Client: Which surface does my nanobody cover on its target, a nonstructural protein from Microviridae sp.?

The target sequence, possibly a single domain, is: MRYKVFSIRDRATAVYGQPFYSATVGAAVRMFSDEINRKDENSNLYKHPEDFDLYMFGTFDDNTGEFECGPPAQVGVGKDLKV

The starting nanobody is: EVKLVESGGGLVQPGGSLRLSCAASGSLSSLEDVGWYRQTPGKQRDLVADIDDDGETYYGDSVKGRFTISRDNTKNTVYLQMNSLKPEDTAVYYCYGDRVSGAGYWGQGTQVTVSS

Predicted structure:
Amino acid sequence: MRYKVFSIRDRATAVYGQPFYSATVGAAVRMFSDEINRKDENSNLYKHPEDFDLYMFGTFDDNTGEFECGPPAQVGVGKDLKV
Amino acid sequence: EVKLVESGGGLVQPGGSLRLSCAASGSLSSLEDVGWYRQTPGKQRDLVADIDDDGETYYGDSVKGRFTISRDNTKNTVYLQMNSLKPEDTAVYYCYGDRVSGAGYWGQGTQVTVSS
Repeated sequence: MRYKVFSIRDRATAVYGQPFYSATVGAAVRMFSDEINRKDENSNLYKHPEDFDLYMFGTFDDNTGEFECGPPAQVGVGKDLKV
Repeated sequence: EVKLVESGGGLVQPGGSLRLSCAASGSLSSLEDVGWYRQTPGKQRDLVADIDDDGETYYGDSVKGRFTISRDNTKNTVYLQMNSLKPEDTAVYYCYGDRVSGAGYWGQGTQVTVSS
């Protein structure tokens, strides 16, 4: 199976968060949007959505252990996903 | 192995329209996500539009309502219809696709310039 590799970047610190996997771009964007809108006083995504963006880096194959990555591509903007 | 080739870029006036095409050398139906990204010099590639194998679409907020992505698996082609073009849409547009069990693929890019 091959997964797409994502990370949420914090603009304020210029740091990418821990990478995570999703099967599709749409599923990753939905998860990111849900976290931005989930009320949680301990969540910087909830409190500061304008600082976070979602990026795709490439793919990972769980049979071979190989990453195939390129330049980051922005697939979600936290400011635009806040409801 | 799938090879993606973009076409349809060019110079257009603000408010104009362009249709981008992305021809796949392999079977497009074998691709899970296919879509369009764009990049200006010195910036990252940004999602413009994505369409998955179920036909579900996603658009970047700056293009919602103006751009439409479609895929025609019988012609092995992905399209991006761009309406109401703005100078901010000026970029190199890349076709992207990936297989469920394979690598992701990028095209070489096509330039879109929106200028009076």

Consultant: It covers a face made of strands and the start of a helix. With each chain numbered sequentially, not by an antibody scheme, the CDRs meet target Arg2, Lys4, Thr24 and Val25, while the framework lies over target Met56 and Ala73 through Val75. All structures and binding effects here are predictions from scoring modelled interfaces, not measurements. Each design is compared with the reference, the best so far.

Client: What do p.Val100Glu and p.Gly104Glu do in CDR3?

Consultant: The design ranks lower. Val100 makes a backbone-to-backbone hydrogen bond with target Arg2, and Gly104 grazes target Thr59. With both glutamates, no reliable binding arrangement emerges, so neither can be singled out.

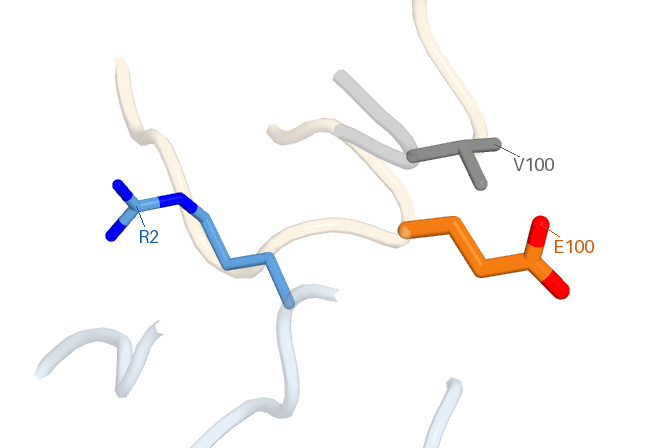
The p.Val100Glu mutation is overlaid on the reference pose by target Arg2, with the old side chain gray, the new orange and the target blue. Throughout, dashed lines are the polar contacts of just the one model drawn; a bond that most other predictions lack is treated as absent in the text.

Client: And p.Glu56Trp, in CDR2?

Consultant: It scores below the reference. Glu56 has no consistent target contact, and the tryptophan design has no dependable pose, so contacts do not explain the drop.

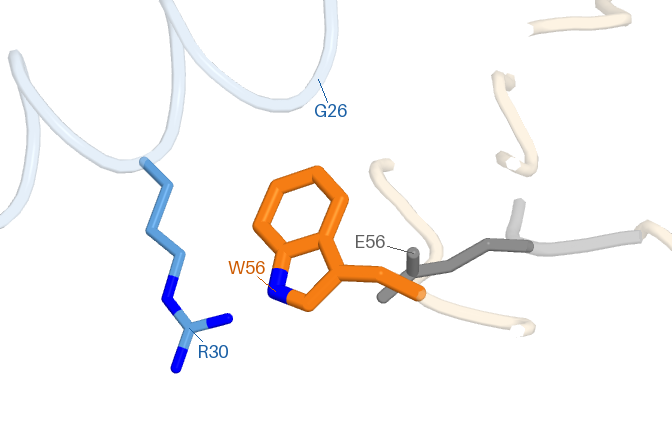
The p.Glu56Trp mutation appears with target Gly26 and Arg30.

Client: How does p.Asp33Tyr fare in CDR1?

Consultant: It is predicted to be harmful. Asp33 rests against target Lys4 and Thr24, forms a salt bridge with that lysine and hydrogen-bonds to the backbone of target Val25. The tyrosine design's placement is uncertain, plausibly because a bulky, neutral ring cannot replace a compact carboxylate.

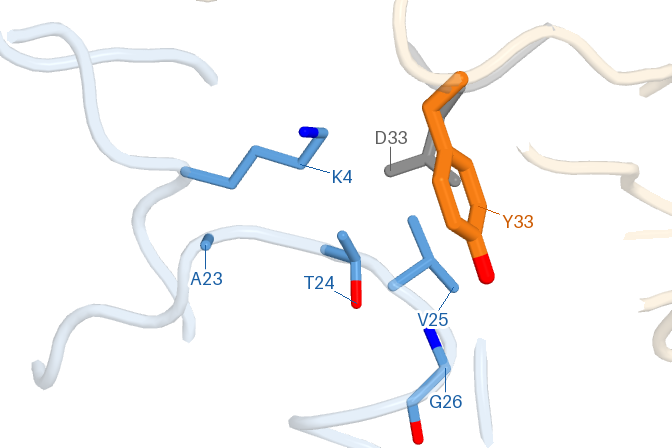
Overlaid on the reference pose, p.Asp33Tyr is shown with target Lys4, Thr24 and Val25.

Client: What about p.Gly104Asp alone?

Consultant: It is inferior by the score, and the light touch on target Thr59 gives way to an unresolved pose. Both acids tried here accompany a drop. Perhaps the loop needs glycine's flexibility, or nearby target Glu68 repels them.

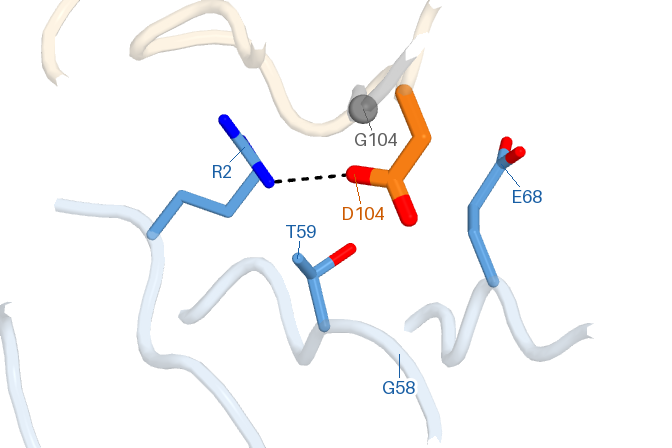
The p.Gly104Asp mutation is shown with target Arg2, Thr59 and Glu68.

Client: Suppose p.Asp33Gly is paired with p.Tyr58Lys in CDR2?

Consultant: The pair is computed to be unfavorable, with no trustworthy pose. Glycine removes the carboxylate that pairs with target Lys4, while lysine replaces a ring that only skims target Gly26. The missing acid is a likely cause, though it is not isolated.

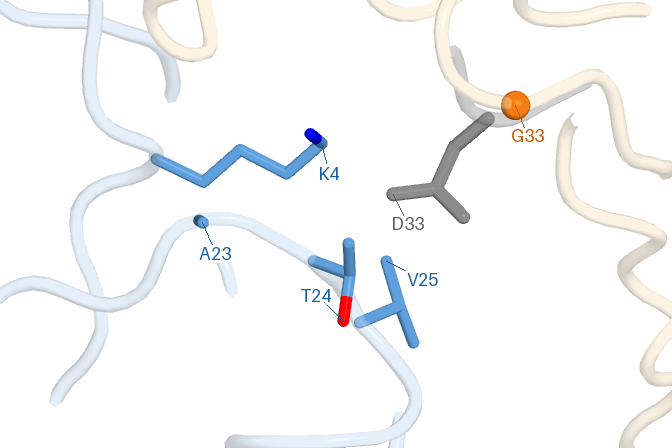
Here p.Asp33Gly is overlaid on the reference pose near target Lys4 and Val25.

Client: How does p.Asp50Lys in CDR2 compare?

Consultant: It ranks lower. Asp50 sits against target Val25, and the lysine design cannot be placed with confidence. A longer, positive side chain may fit poorly beside that hydrophobic residue.

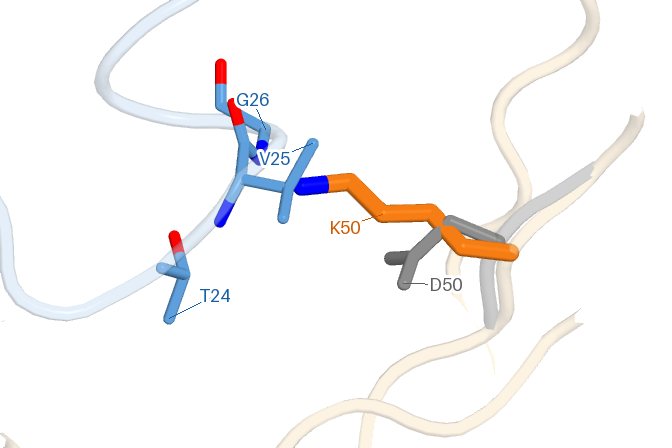
The p.Asp50Lys mutation is overlaid on the reference pose beside target Thr24, Val25 and Gly26.

Client: What happens with p.Tyr58His, p.Gly102Tyr and p.Ala103Ile together?

Consultant: They score below the reference. The original contacts are faint: Tyr58 with target Gly26, Gly102 with target Arg2, and Ala103 with target Thr59 and Glu68. The new pose is unreliable. Added bulk may disturb CDR3, but the mutations cannot be separated.

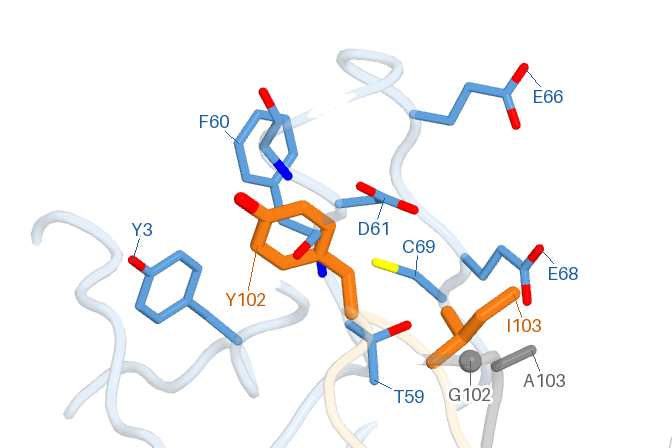
Overlaid on the reference pose, p.Gly102Tyr and p.Ala103Ile appear with target Tyr3, Thr59 and Glu68.

Client: And p.Asp33Arg?

Consultant: This is predicted to be harmful, and no dependable pose results. Arginine puts a positive charge where aspartate pairs with target Lys4. Like tyrosine and glycine, it lacks the carboxylate, which is probably the shared problem.

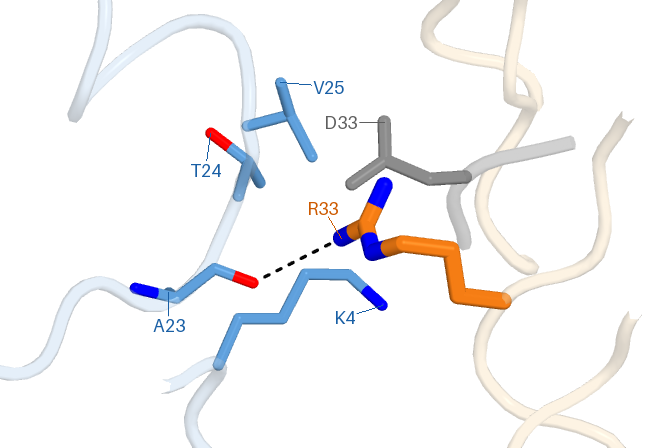
The p.Asp33Arg mutation appears with target Lys4, Thr24 and Val25.

Client: What does p.Tyr58Thr do?

Consultant: It ranks far higher and becomes the reference. Where tyrosine only brushes target Gly26, threonine nestles against target Val29, and framework Gln44 gains a hydrogen bond to target Gln74. The short, branched side chain seems to suit the helix surface and may let the whole nanobody settle better.

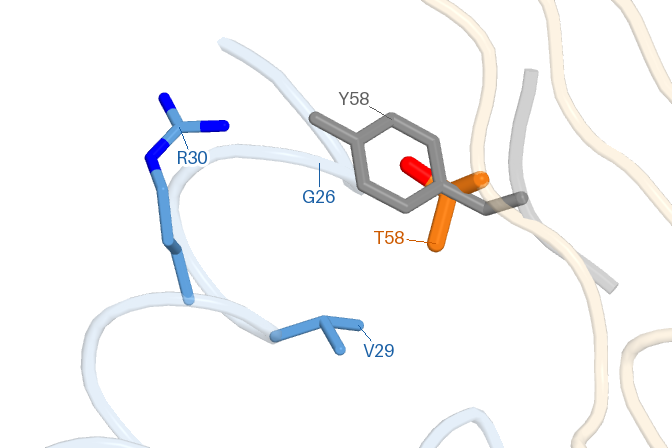
The p.Tyr58Thr mutation is shown with target Gly26, Val29 and Arg30.

Client: On that background, what about p.Glu32Ile in CDR1, p.Thr58Met and p.Tyr96Ser in CDR3?

Consultant: The design scores far below the reference. In the reference, Glu32 forms a salt bridge with target Lys4, Thr58 meets target Val29, and Tyr96 lies against target Met56. All are replaced at once and the pose becomes uncertain. Lost packing could matter, but no single cause is established.

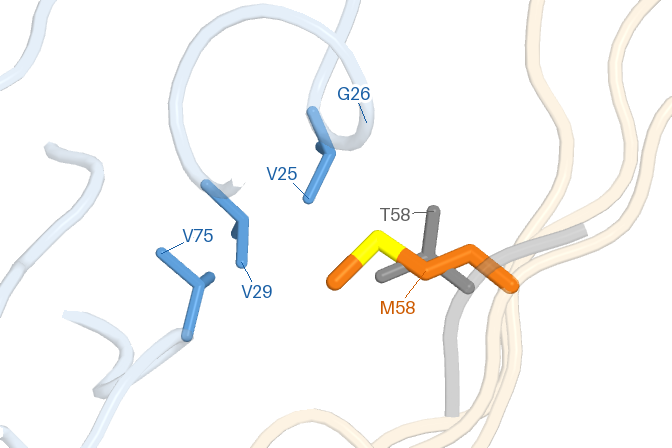
The p.Thr58Met mutation appears with target Val25, Gly26 and Val29.

Client: How about p.Glu32Lys, p.Val100Gln and p.Gly102Ala?

Consultant: This combination is superior by the score and is carried forward. Lys32 trades the salt bridge with target Lys4 for packing against target Thr24, which binder Asp52 now also reaches. Gln100 keeps the backbone pairing with target Arg2, whereas Ala102 loses glycine's backbone hydrogen bond to it. The bond from Gln44 to target Gln74 also goes. Packing around Thr24 may outweigh these losses, though no mutation earns individual credit.

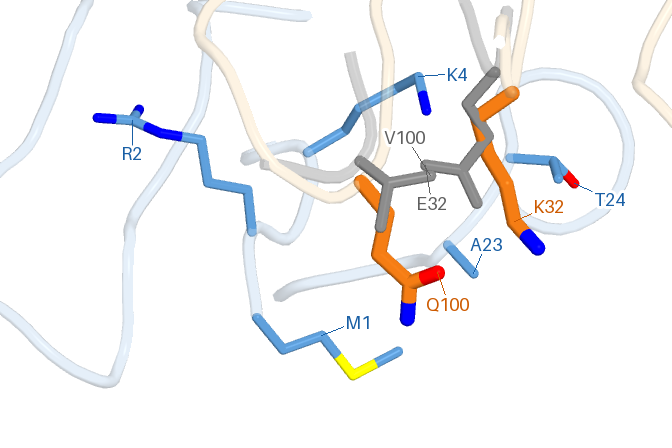
The p.Glu32Lys and p.Val100Gln mutations are shown with target Arg2, Lys4 and Thr24.

Client: What comes of p.Arg99Asp with p.Ala103Gly in CDR3?

Consultant: They are predicted to be helpful and join the reference. Position 99 only grazes target Arg2 either way, and Gly103 gives up alanine's packing against target Glu68. Gln100 swaps its backbone pairing for another hydrogen bond to Arg2's backbone, and the backbone of binder Ser101 now bonds to Arg2 too. A more flexible, less positive loop may suit that arginine, but the two effects are not separated.

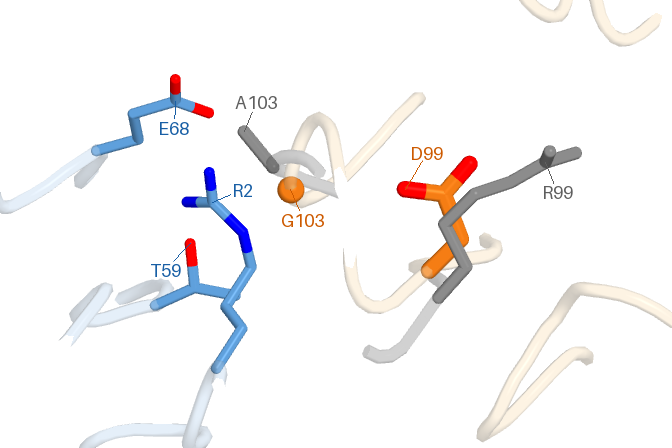
The p.Ala103Gly and p.Arg99Asp mutations appear with target Arg2, Thr59 and Glu68.

Client: And p.Asp33Ser, p.Asp99Tyr and p.Gly103Ala together?

Consultant: That design is far inferior by the score. Ser33 hydrogen-bonds to target Lys4 but loses aspartate's salt bridge, packing and bond to the target Val25 backbone. Tyr99 stays marginal, Ala103 regains target Glu68, and Ala102 adds a backbone bond to target Arg2. Lys32 and Asp52 leave target Thr24, and framework Tyr37 leaves target Val75. The pattern fits a need for Asp33, without isolating it.

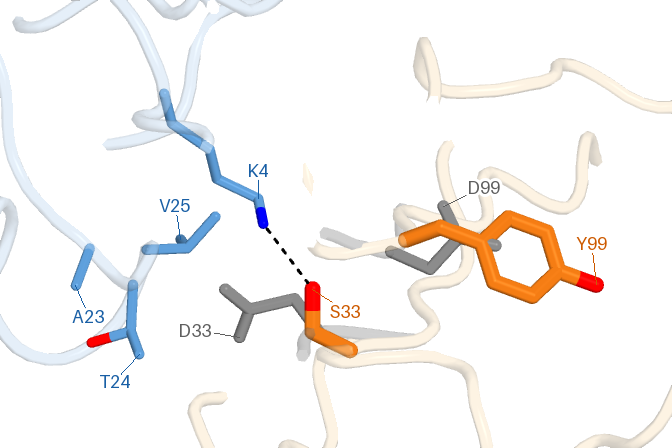
The p.Asp33Ser and p.Asp99Tyr mutations are shown with target Lys4, Thr24 and Val25.

Client: What about p.Asp98Asn and p.Gly103Arg, both in CDR3?

Consultant: They rank far lower. Asn98 reduces a salt bridge with target Lys4 to a hydrogen bond. Arg103 reaches target Glu68 and forms a new salt bridge, and Ala102 gains a backbone bond to target Arg2. However, Gln100 loses its bond to Arg2, and Asp33 slips off target Val25. The new charge pair apparently cannot offset what is lost.

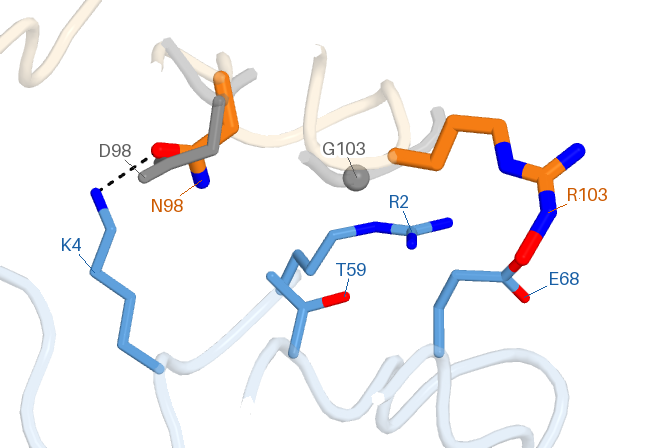
The p.Gly103Arg and p.Asp98Asn mutations appear with target Arg2, Lys4 and Glu68.

Client: How does p.Asp33Tyr fare alongside p.Ala102Tyr and p.Gly103Glu?

Consultant: The set is computed to be strongly unfavorable, with no credible pose. Asp33's hold on target Lys4, Thr24 and Val25 is sacrificed, and larger residues replace small ones that skim target Arg2 and Glu68. Tyr33 already scores lower alone, so it probably contributes.

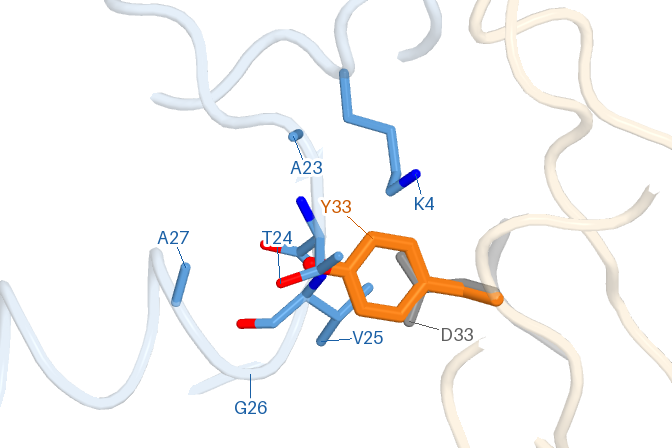
Overlaid on the reference pose, p.Asp33Tyr appears with target Lys4, Thr24 and Val25.

Client: And p.Lys32Tyr with p.Ala102Leu?

Consultant: The pair scores below the reference. Tyr32 leans on target Ala23 and Thr24 as lysine does, and Leu102 remains only lightly in touch with target Arg2 and Glu68. The losses lie elsewhere: Asp33 leaves target Val25, Gln44 leaves target Tyr55, and Gln100 loses its bond to Arg2. The extra bulk may shift the nanobody without adding contact.

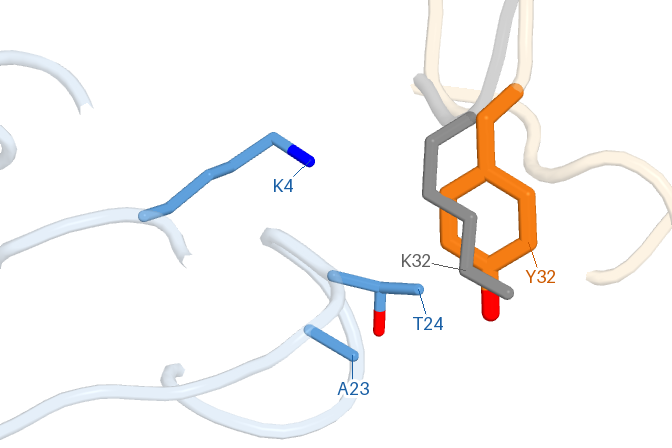
The p.Lys32Tyr mutation is shown with target Lys4, Ala23 and Thr24.

Client: What do p.Asp52Trp and p.Glu56Asp do in CDR2?

Consultant: They are predicted to be very harmful. Asp52 rests on target Thr24 and Glu56 brushes target Arg30, but the mutated design has no reliable placement. Tryptophan may be too large beside the helix start, though the shorter acid could also contribute.

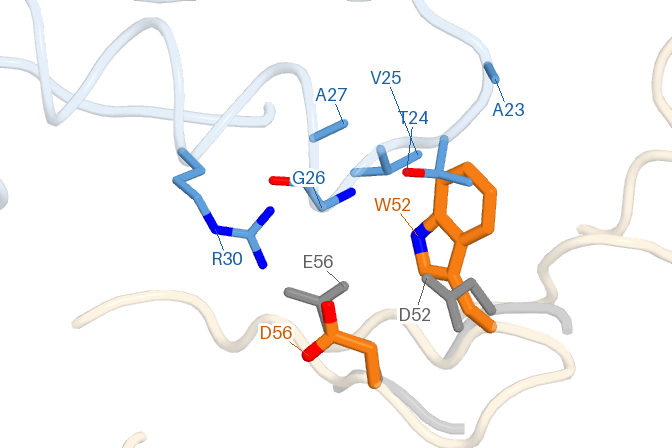
The p.Asp52Trp and p.Glu56Asp mutations are overlaid on the reference pose near target Thr24 and Arg30.

Client: What if p.Lys32Arg accompanies p.Asp98Asn and p.Gly103Arg?

Consultant: The design ranks far lower. Arg32 keeps target Ala23 but not Thr24. Asn98 touches target Thr59 and again has a hydrogen bond instead of a salt bridge with target Lys4. Arg103 pairs with target Glu68 but presses against the like-charged target Arg2. Ala102 gains a backbone bond to Arg2, while Asp33 loses packing with Lys4 and target Val25, and Asp52 leaves Thr24. More positive charge seems ill suited to this basic patch.

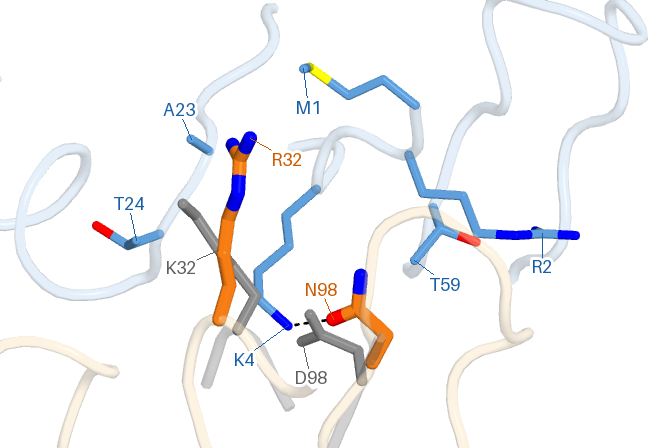
The p.Lys32Arg and p.Asp98Asn mutations appear with target Arg2, Lys4, Ala23 and Thr24.

Client: Which design is best overall?

Consultant: The one carrying p.Glu32Lys, p.Tyr58Thr, p.Arg99Asp, p.Val100Gln, p.Gly102Ala and p.Ala103Gly. It ranks far higher than the start and has a confidently modelled interface, though actual binding is unknown.

Its sequence is: EVKLVESGGGLVQPGGSLRLSCAASGSLSSLKDVGWYRQTPGKQRDLVADIDDDGETTYGDSVKGRFTISRDNTKNTVYLQMNSLKPEDTAVYYCYGDDQSAGGYWGQGTQVTVSS

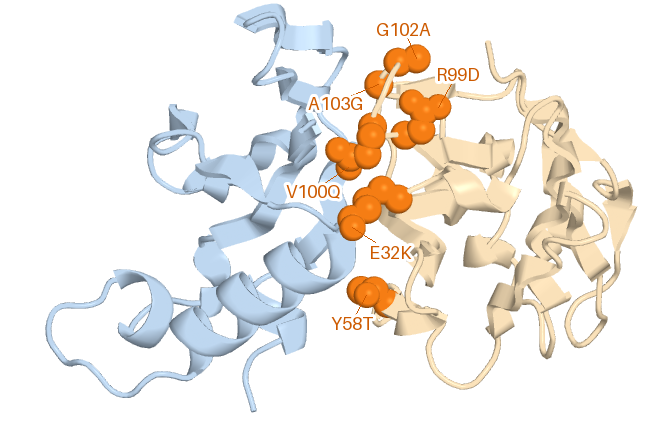
The final complex shows the target in pale blue, the binder in pale orange and side chains that differ from the start as orange spheres.

Client: So what does this target want from a binder?

Consultant: The predictions favor short acids at binder positions 33 and 98, both paired with target Lys4, with Asp33 also bonding to the target Val25 backbone. Around the helix they favor compact residues: Asp50 against target Val25, Asp52 against target Thr24 and, with the clearest individual support, Thr58 against target Val29. Lys32 adds packing on target Ala23 and Thr24.

The preferred CDR3 hydrogen-bonds to target Arg2 through Gln100 and Ser101 and stays small at 102 through 104. Aromatic Tyr37 and Tyr96 cover target Met56, and the backbones of binder Arg45 and Leu47 pair with target Gln74, although those last two, like Tyr37, are never varied.

The predictions discourage replacing Asp33, or placing lysine at 50, tryptophan at 56 or an acid at 104. On the evidence of combined mutations only, they also disfavor bulk at 52, 102 or 103, and giving up Asp98 while adding a salt bridge to target Glu68.